The surface this nanobody covers combines a stretch of β-strands, rich in aromatic and aliphatic side chains, with a neighboring proline-containing loop. It belongs to the surface-adhesin protein E-like domain-containing protein of a Nitrospirota bacterium.

Target sequence: MTSGNDDAGLTVYVDPDTIRRKGNLVTMWQLYDYKAIQTVAGDSLLSIKRYNEYDCTEERTRMLAYTWFSGNMGSGKVVYSTPDEQQWEPVIPRSINRTLWKVACSKK

Starting nanobody: EVKLVESGGGLVQPGGSLRLSCAASGSTLSFTRMGWYRQTPGKQRDLVADILSDGSTNYGDSVKGRFTISRDNTKNTVYLQMNSLKPEDTAVYYCYGEDRLVWVYWGQGTQVTVSS

Predicted structure:
Amino acid sequence: MTSGNDDAGLTVYVDPDTIRRKGNLVTMWQLYDYKAIQTVAGDSLLSIKRYNEYDCTEERTRMLAYTWFSGNMGSGKVVYSTPDEQQWEPVIPRSINRTLWKVACSKK
Amino acid sequence: EVKLVESGGGLVQPGGSLRLSCAASGSTLSFTRMGWYRQTPGKQRDLVADILSDGSTNYGDSVKGRFTISRDNTKNTVYLQMNSLKPEDTAVYYCYGEDRLVWVYWGQGTQVTVSS
């Protein structure tokens, strides 16, 4: 992703070996890695592992789980973690989720 | 708890104008993107417009030239000026915002009805 707030230096990595398809639904692990510390409600993090489900027909996504890490690339201590799945939301055009949806839903 | 609140919806005659506002509260992160989707019954939400923190904008094809999006980054507030309204603009308009963690938040929606 590149945006006006990309001063944080976000890079998103996907592991193709984690892609699992069940019909029109695809799950995929992702790693969000920041150059600059992100502070949320007094907690500091540099990376996030996310597990998302993508609907390749209806073009929507939901997060199934995520973990915040104090270090880069999933290093350091776990700052926050939840297994609670989130609601479905549209895949917004020209967004990081759109790029990830294309990766998840590509057969090639 | 992050909360997005829309205002400014209502009933208007064709050719009229409305201005929607959406304010975020409870967020500790600035939004990198804020915007509007709309939905008619039985259909998925369609992008109306959004605006990034750097000021760049995107519009749905059906609203280009009639709608203008703007934002106040210091208040996490986004505005949608809707001019030359048509009956096909009738929908529930949902505000959304995306933060630096790529987390997307949605408002409860405000009804816009364009009818004689």

All structures and effects on binding here come from computation, not experiment. Each variant makes one substitution in the parent sequence, meaning the best design so far.

Start with Y96V, at the base of the binder's CDR3, where tyrosine rests against target I92. This is predicted to destabilize the complex severely. Valine hardly reaches I92, and binder Y37 loses target P90, although binder L101 picks up target V40. A short branched side chain probably cannot fill the space the ring occupies beside the target loop.

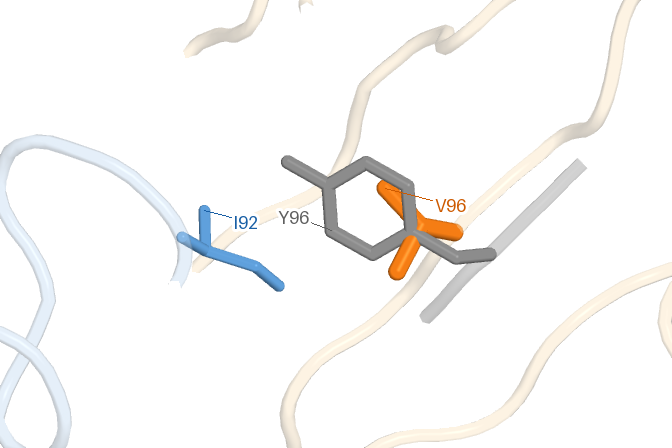
Y96V beside target I92, with the old side chain gray, the new one orange and target residues blue. In every panel, a dashed line is a polar contact in that particular model; the text follows the consensus of the predictions, so the two can differ.

R33W replaces a CDR1 arginine that lies against target I92 and S95 and hydrogen-bonds to the backbone of target R94. The modelled interface deteriorates sharply. Tryptophan contacts R94 and S95 but lacks the hydrogen bond. Nearby contacts reshuffle: binder D50 gains a salt bridge to R94, binder W106 replaces V104 against I92, and binder Y37 leaves target P90. The rigid indole seems a poor substitute for a flexible donor that can reach the backbone.

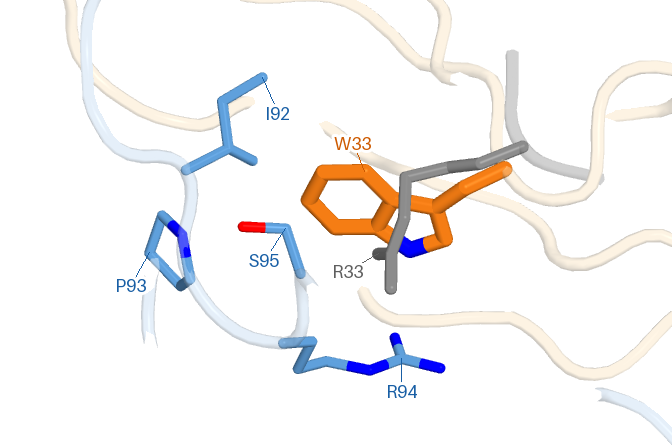
R33W with target I92, P93, R94 and S95.

In CDR3, W103N removes a ring that covers target M63, Y66 and Q86. Predicted binding is about unchanged, and the parent sequence stays. Asparagine only grazes target R50 and M63, and the contacts do not explain why losing so much packing costs so little.

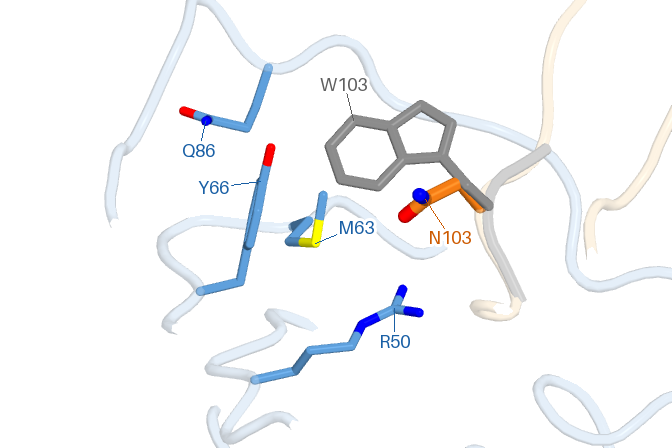
W103N with target R50, M63, Y66 and Q86.

R100Y alters a CDR3 arginine that hydrogen-bonds to target Q38 and, through its backbone, to target Y34. By the model, this variant is far less likely to bind. Tyrosine leans on Q38 but makes neither bond, and the adjacent binder L101 loses target L45 and W68. Those bonds may help seat this part of CDR3 on the strands.

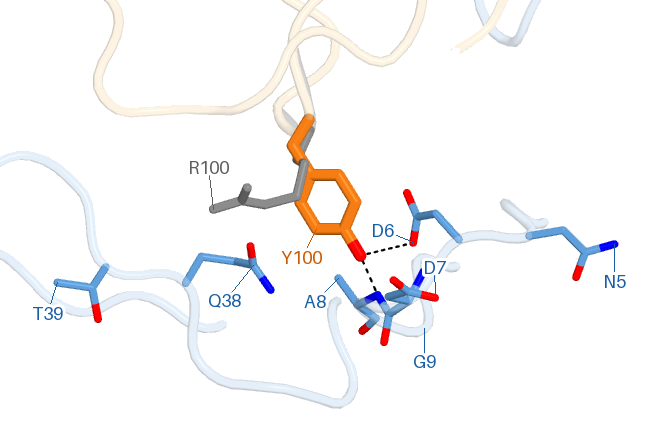
R100Y with target Q38, T39 and the segment from N5 to G9.

Next door, L101I changes a leucine nestled among target Y34, Q38, L45, I48 and W68, with its backbone bonded to target R50. The modelled interface holds about steady, so leucine is retained. Isoleucine keeps Q38, I48, W68 and the backbone bond while trading Y34 and L45 for target V40. This largely hydrophobic patch apparently accepts either branching pattern.

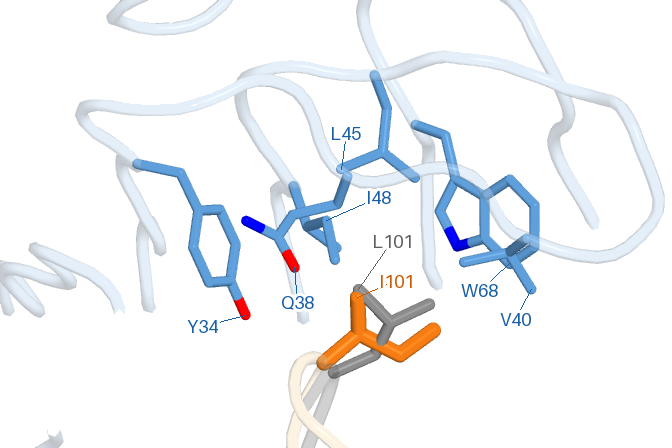
L101I among target Y34, Q38, V40, L45, I48 and W68.

S30E puts a negative charge on a CDR1 position with no consistent target contact. It has little effect on predicted binding and is not carried forward. Glutamate finds no steady partner either, which probably explains the indifference, although binder R100 loses its hydrogen bond to target Q38.

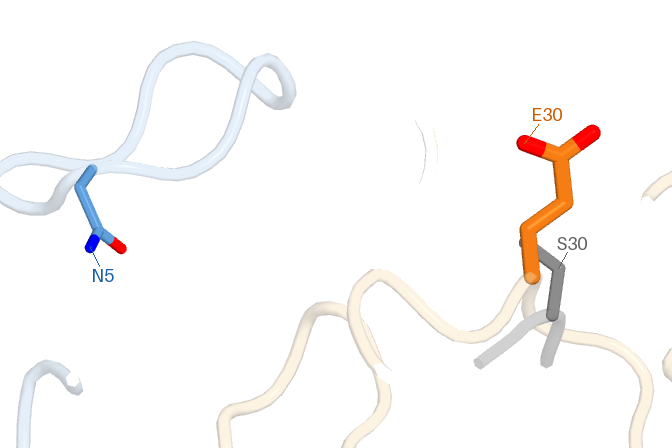
S30E with target N5.

D54L replaces a CDR2 aspartate that also lacks a lasting contact with the target. The substitution is predicted to diminish binding greatly. The variant cannot be placed reliably on the target, so its contacts offer no explanation. One possibility is that aspartate supports the CDR2 turn, as it often does before a glycine, and leucine cannot.

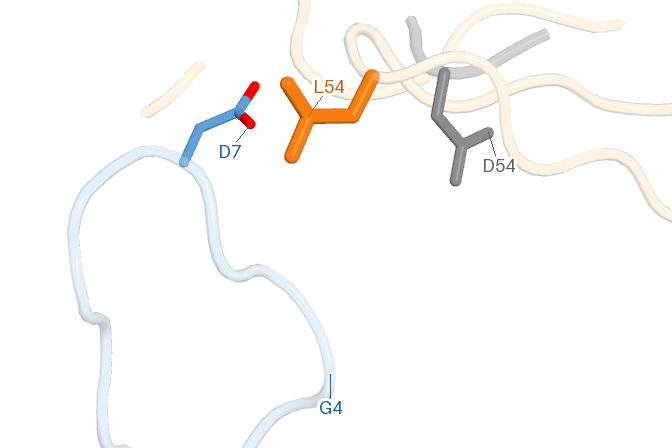
D54L with target G4 and D7.

Back in CDR3, V104T swaps a methyl for a hydroxyl on a residue that sits against target E89 and I92. This is predicted to stabilize the complex, and the variant becomes the parent sequence. Threonine only brushes those residues, so extra packing does not account for the gain. A similarly shaped but more polar side chain may be more comfortable beside the charged E89.

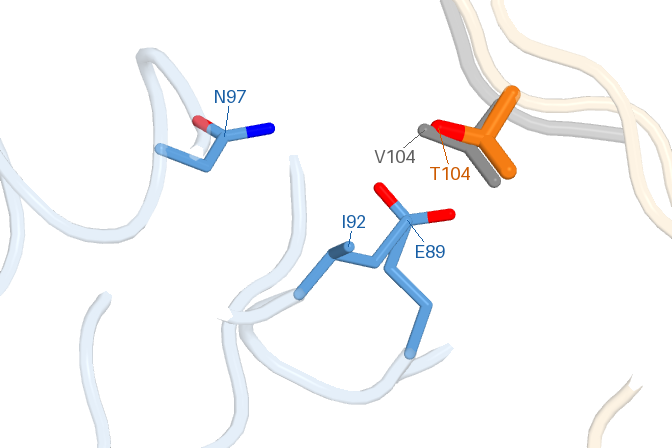
V104T with target E89, I92 and N97.

T28A trims a CDR1 threonine that skims target T39, V40 and A41. The model finds the variant about as likely to bind as the parent sequence, which is kept. Alanine retains just a glancing contact with A41, suggesting that this rim position contributes little.

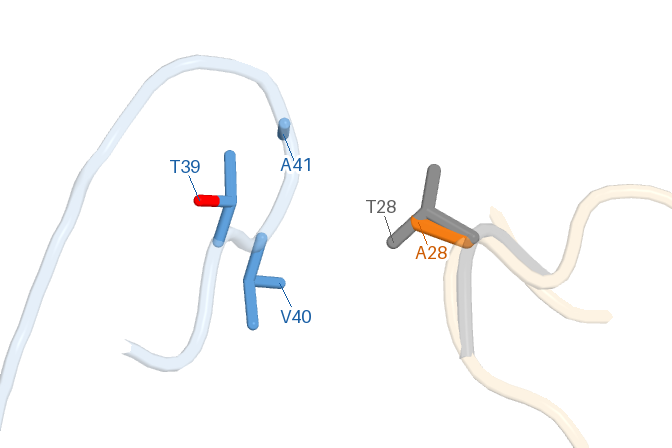
T28A with target T39, V40 and A41.

V102E introduces an acid where the CDR3 valine contacts target Y32 and I96 and makes a backbone hydrogen bond to target R50. Predicted binding falls steeply. Glutamate preserves those contacts, but the hydrogen bonds from binder N58 to target R94 and from binder R100 to target Y34 disappear. Accommodating a long side chain whose charge finds no partner may strain the surrounding interface.

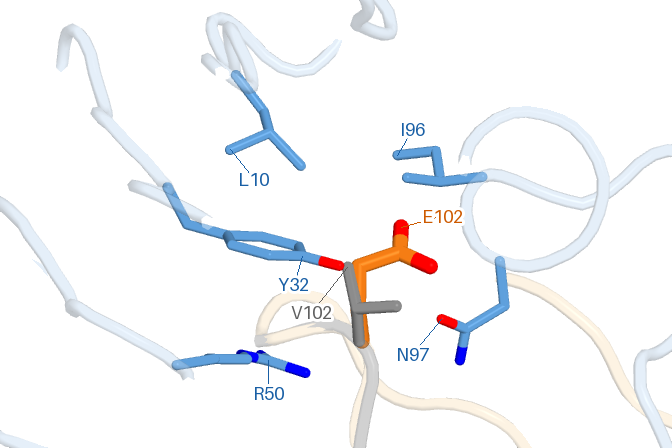
V102E with target L10, Y32, R50, I96 and N97.

L101Q puts an amide in place of the binder leucine, which in the current parent sequence touches target Y34, Q38, I48 and W68 and bonds through its backbone to target R50. The modelled interface deteriorates badly. The binder shifts, leaving glutamine against target I96. Binder R100 and W103 find new partners, while binder L29, N58 and V102 lose contacts with target V40, R94 and I96, respectively. Since isoleucine is tolerated, position 101 likely serves as a hydrophobic anchor.

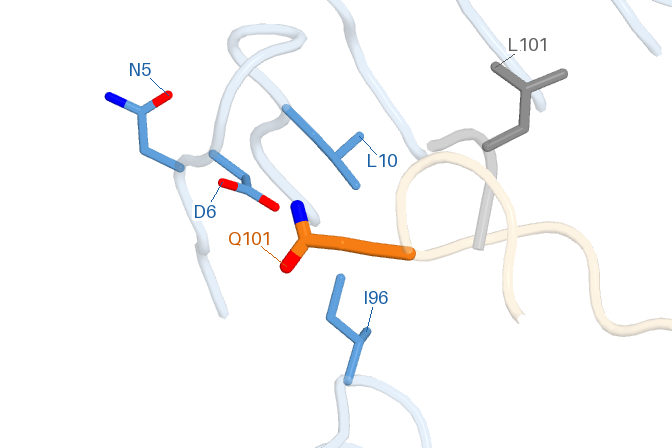
L101Q, with the old binder overlaid on the new pose, near target N5, D6, L10 and I96.

Y96Q exchanges the binder tyrosine on target I92 for a flexible polar residue. The model makes this variant much less likely to bind. Glutamine still reaches I92, as binder W106 now does, but packing is lost between binder Y37 and target P90 and between binder Q44 and target E58. Valine also costs the P90 contact, so the aromatic ring may organize the neighboring framework.

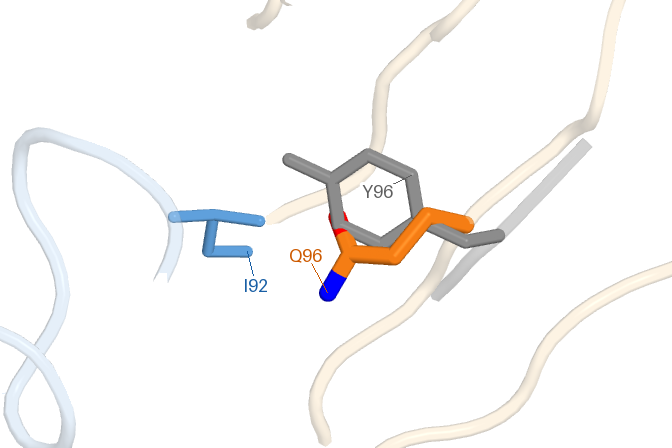
Y96Q beside target I92.

V102D places aspartate at the binder valine that meets target Y32 and I96 and bonds through its backbone to target R50. Predicted stability is essentially level, and valine stays. Aspartate keeps those contacts and adds a hydrogen bond to Y32 and a salt bridge to R50, while the backbone bond of binder L101 moves from R50 to target Y66. Unlike glutamate, the shorter acid finds partners, which probably just repay the cost of burying its charge.

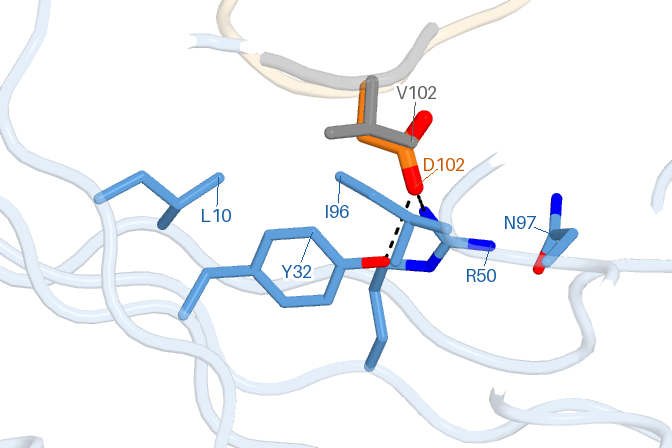
V102D with target L10, Y32, R50, I96 and N97.

R33Q shortens and neutralizes the CDR1 arginine, which now touches target I92 and S95 and hydrogen-bonds to the backbone of target P93 and R94. The substitution is predicted to boost binding and joins V104T in the parent sequence. Glutamine keeps the bond to the R94 backbone. R94 leaves binder N58 and gains a salt bridge with binder D50, packing with L52 and a bond to the backbone of S56. Removing a positive charge plausibly lets R94 settle against CDR2. Tryptophan also permits the salt bridge, so glutamine's smaller size and retained hydrogen bond probably matter too.

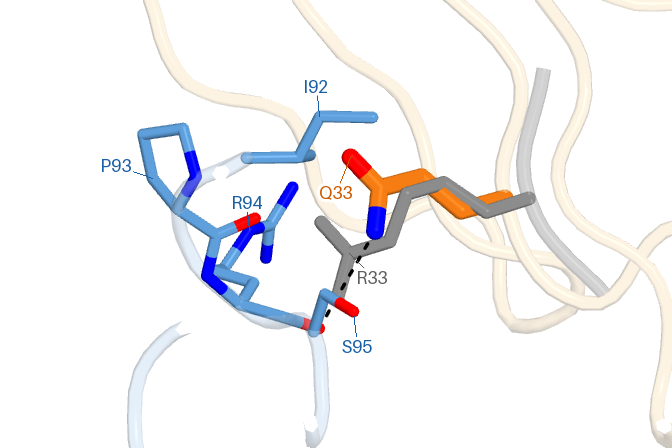
R33Q with target I92, P93, R94 and S95.

S53T adds a methyl to a CDR2 serine with no persistent target partner. The modelled interface is neither clearly better nor worse, and serine remains. Threonine also makes no stable contact, so the extra bulk presumably lies outside the interface.

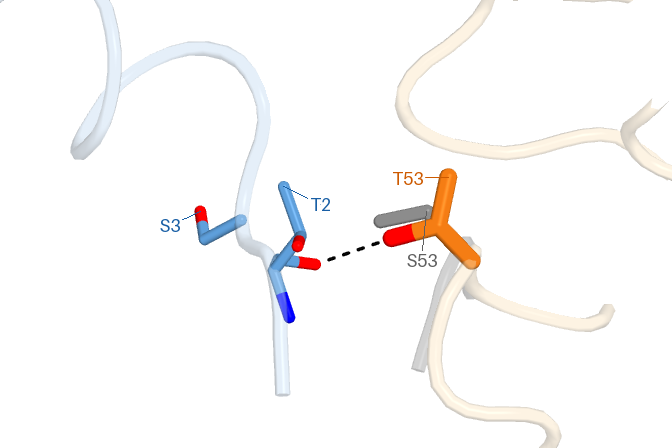
S53T with target T2 and S3.

L52H changes the CDR2 leucine that now lies against target R94. Predicted binding scarcely moves, leaving the parent sequence as it is. Histidine keeps that packing and bonds to the R94 backbone. Binder N58 gains contact with R94 and binder L101 with target L45, but binder E98 loses a hydrogen bond to target S95. The gains and the loss may roughly cancel.

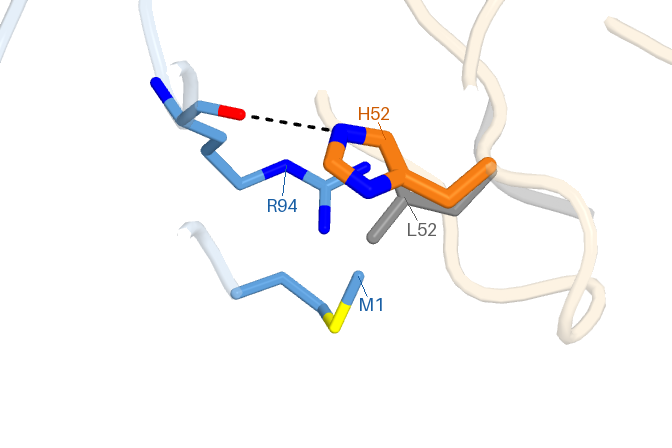
L52H with target M1 and R94.

The best design overall carries R33Q and V104T. By the model, it is far more likely to bind than the starting nanobody, and its interface is predicted with confidence.

Final sequence: EVKLVESGGGLVQPGGSLRLSCAASGSTLSFTQMGWYRQTPGKQRDLVADILSDGSTNYGDSVKGRFTISRDNTKNTVYLQMNSLKPEDTAVYYCYGEDRLVWTYWGQGTQVTVSS

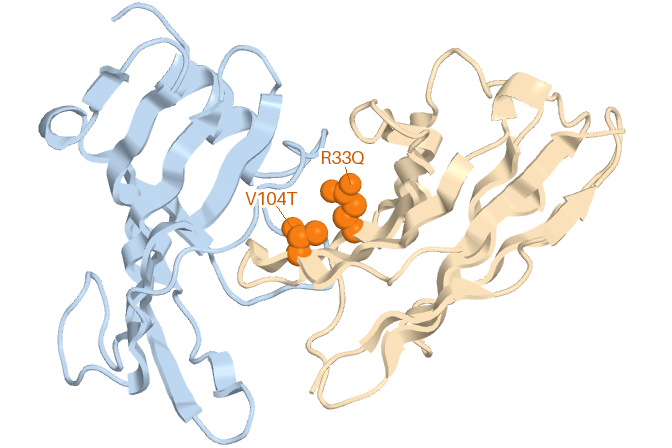
The whole final complex, with the target pale blue, the binder pale orange and the side chains changed by R33Q and V104T as orange spheres.

On the target's strands, the predictions favor an aliphatic anchor, leucine or isoleucine, at binder position 101 against target Q38 and I48. Beside it they favor R100, hydrogen-bonded to target Y34 and Q38, and a compact residue at 102, valine or aspartate, against target Y32 and I96. Binder W103 proves replaceable by asparagine despite its broad packing.

Along the target loop from E89 to S95, they favor tyrosine at binder position 96 against target I92, the small polar threonine at 104, and a neutral hydrogen-bonding glutamine at 33, with binder D50, L52 and S56 receiving target R94. The substitutions tried at binder positions 28, 30 and 53 make little difference. What the predictions advise avoiding in the binder is a bulky aromatic at 33 or 100, loss of the ring at 96, a polar residue at 101, the longer acid at 102, and leucine in place of D54, even though that aspartate has no steady contact with the target.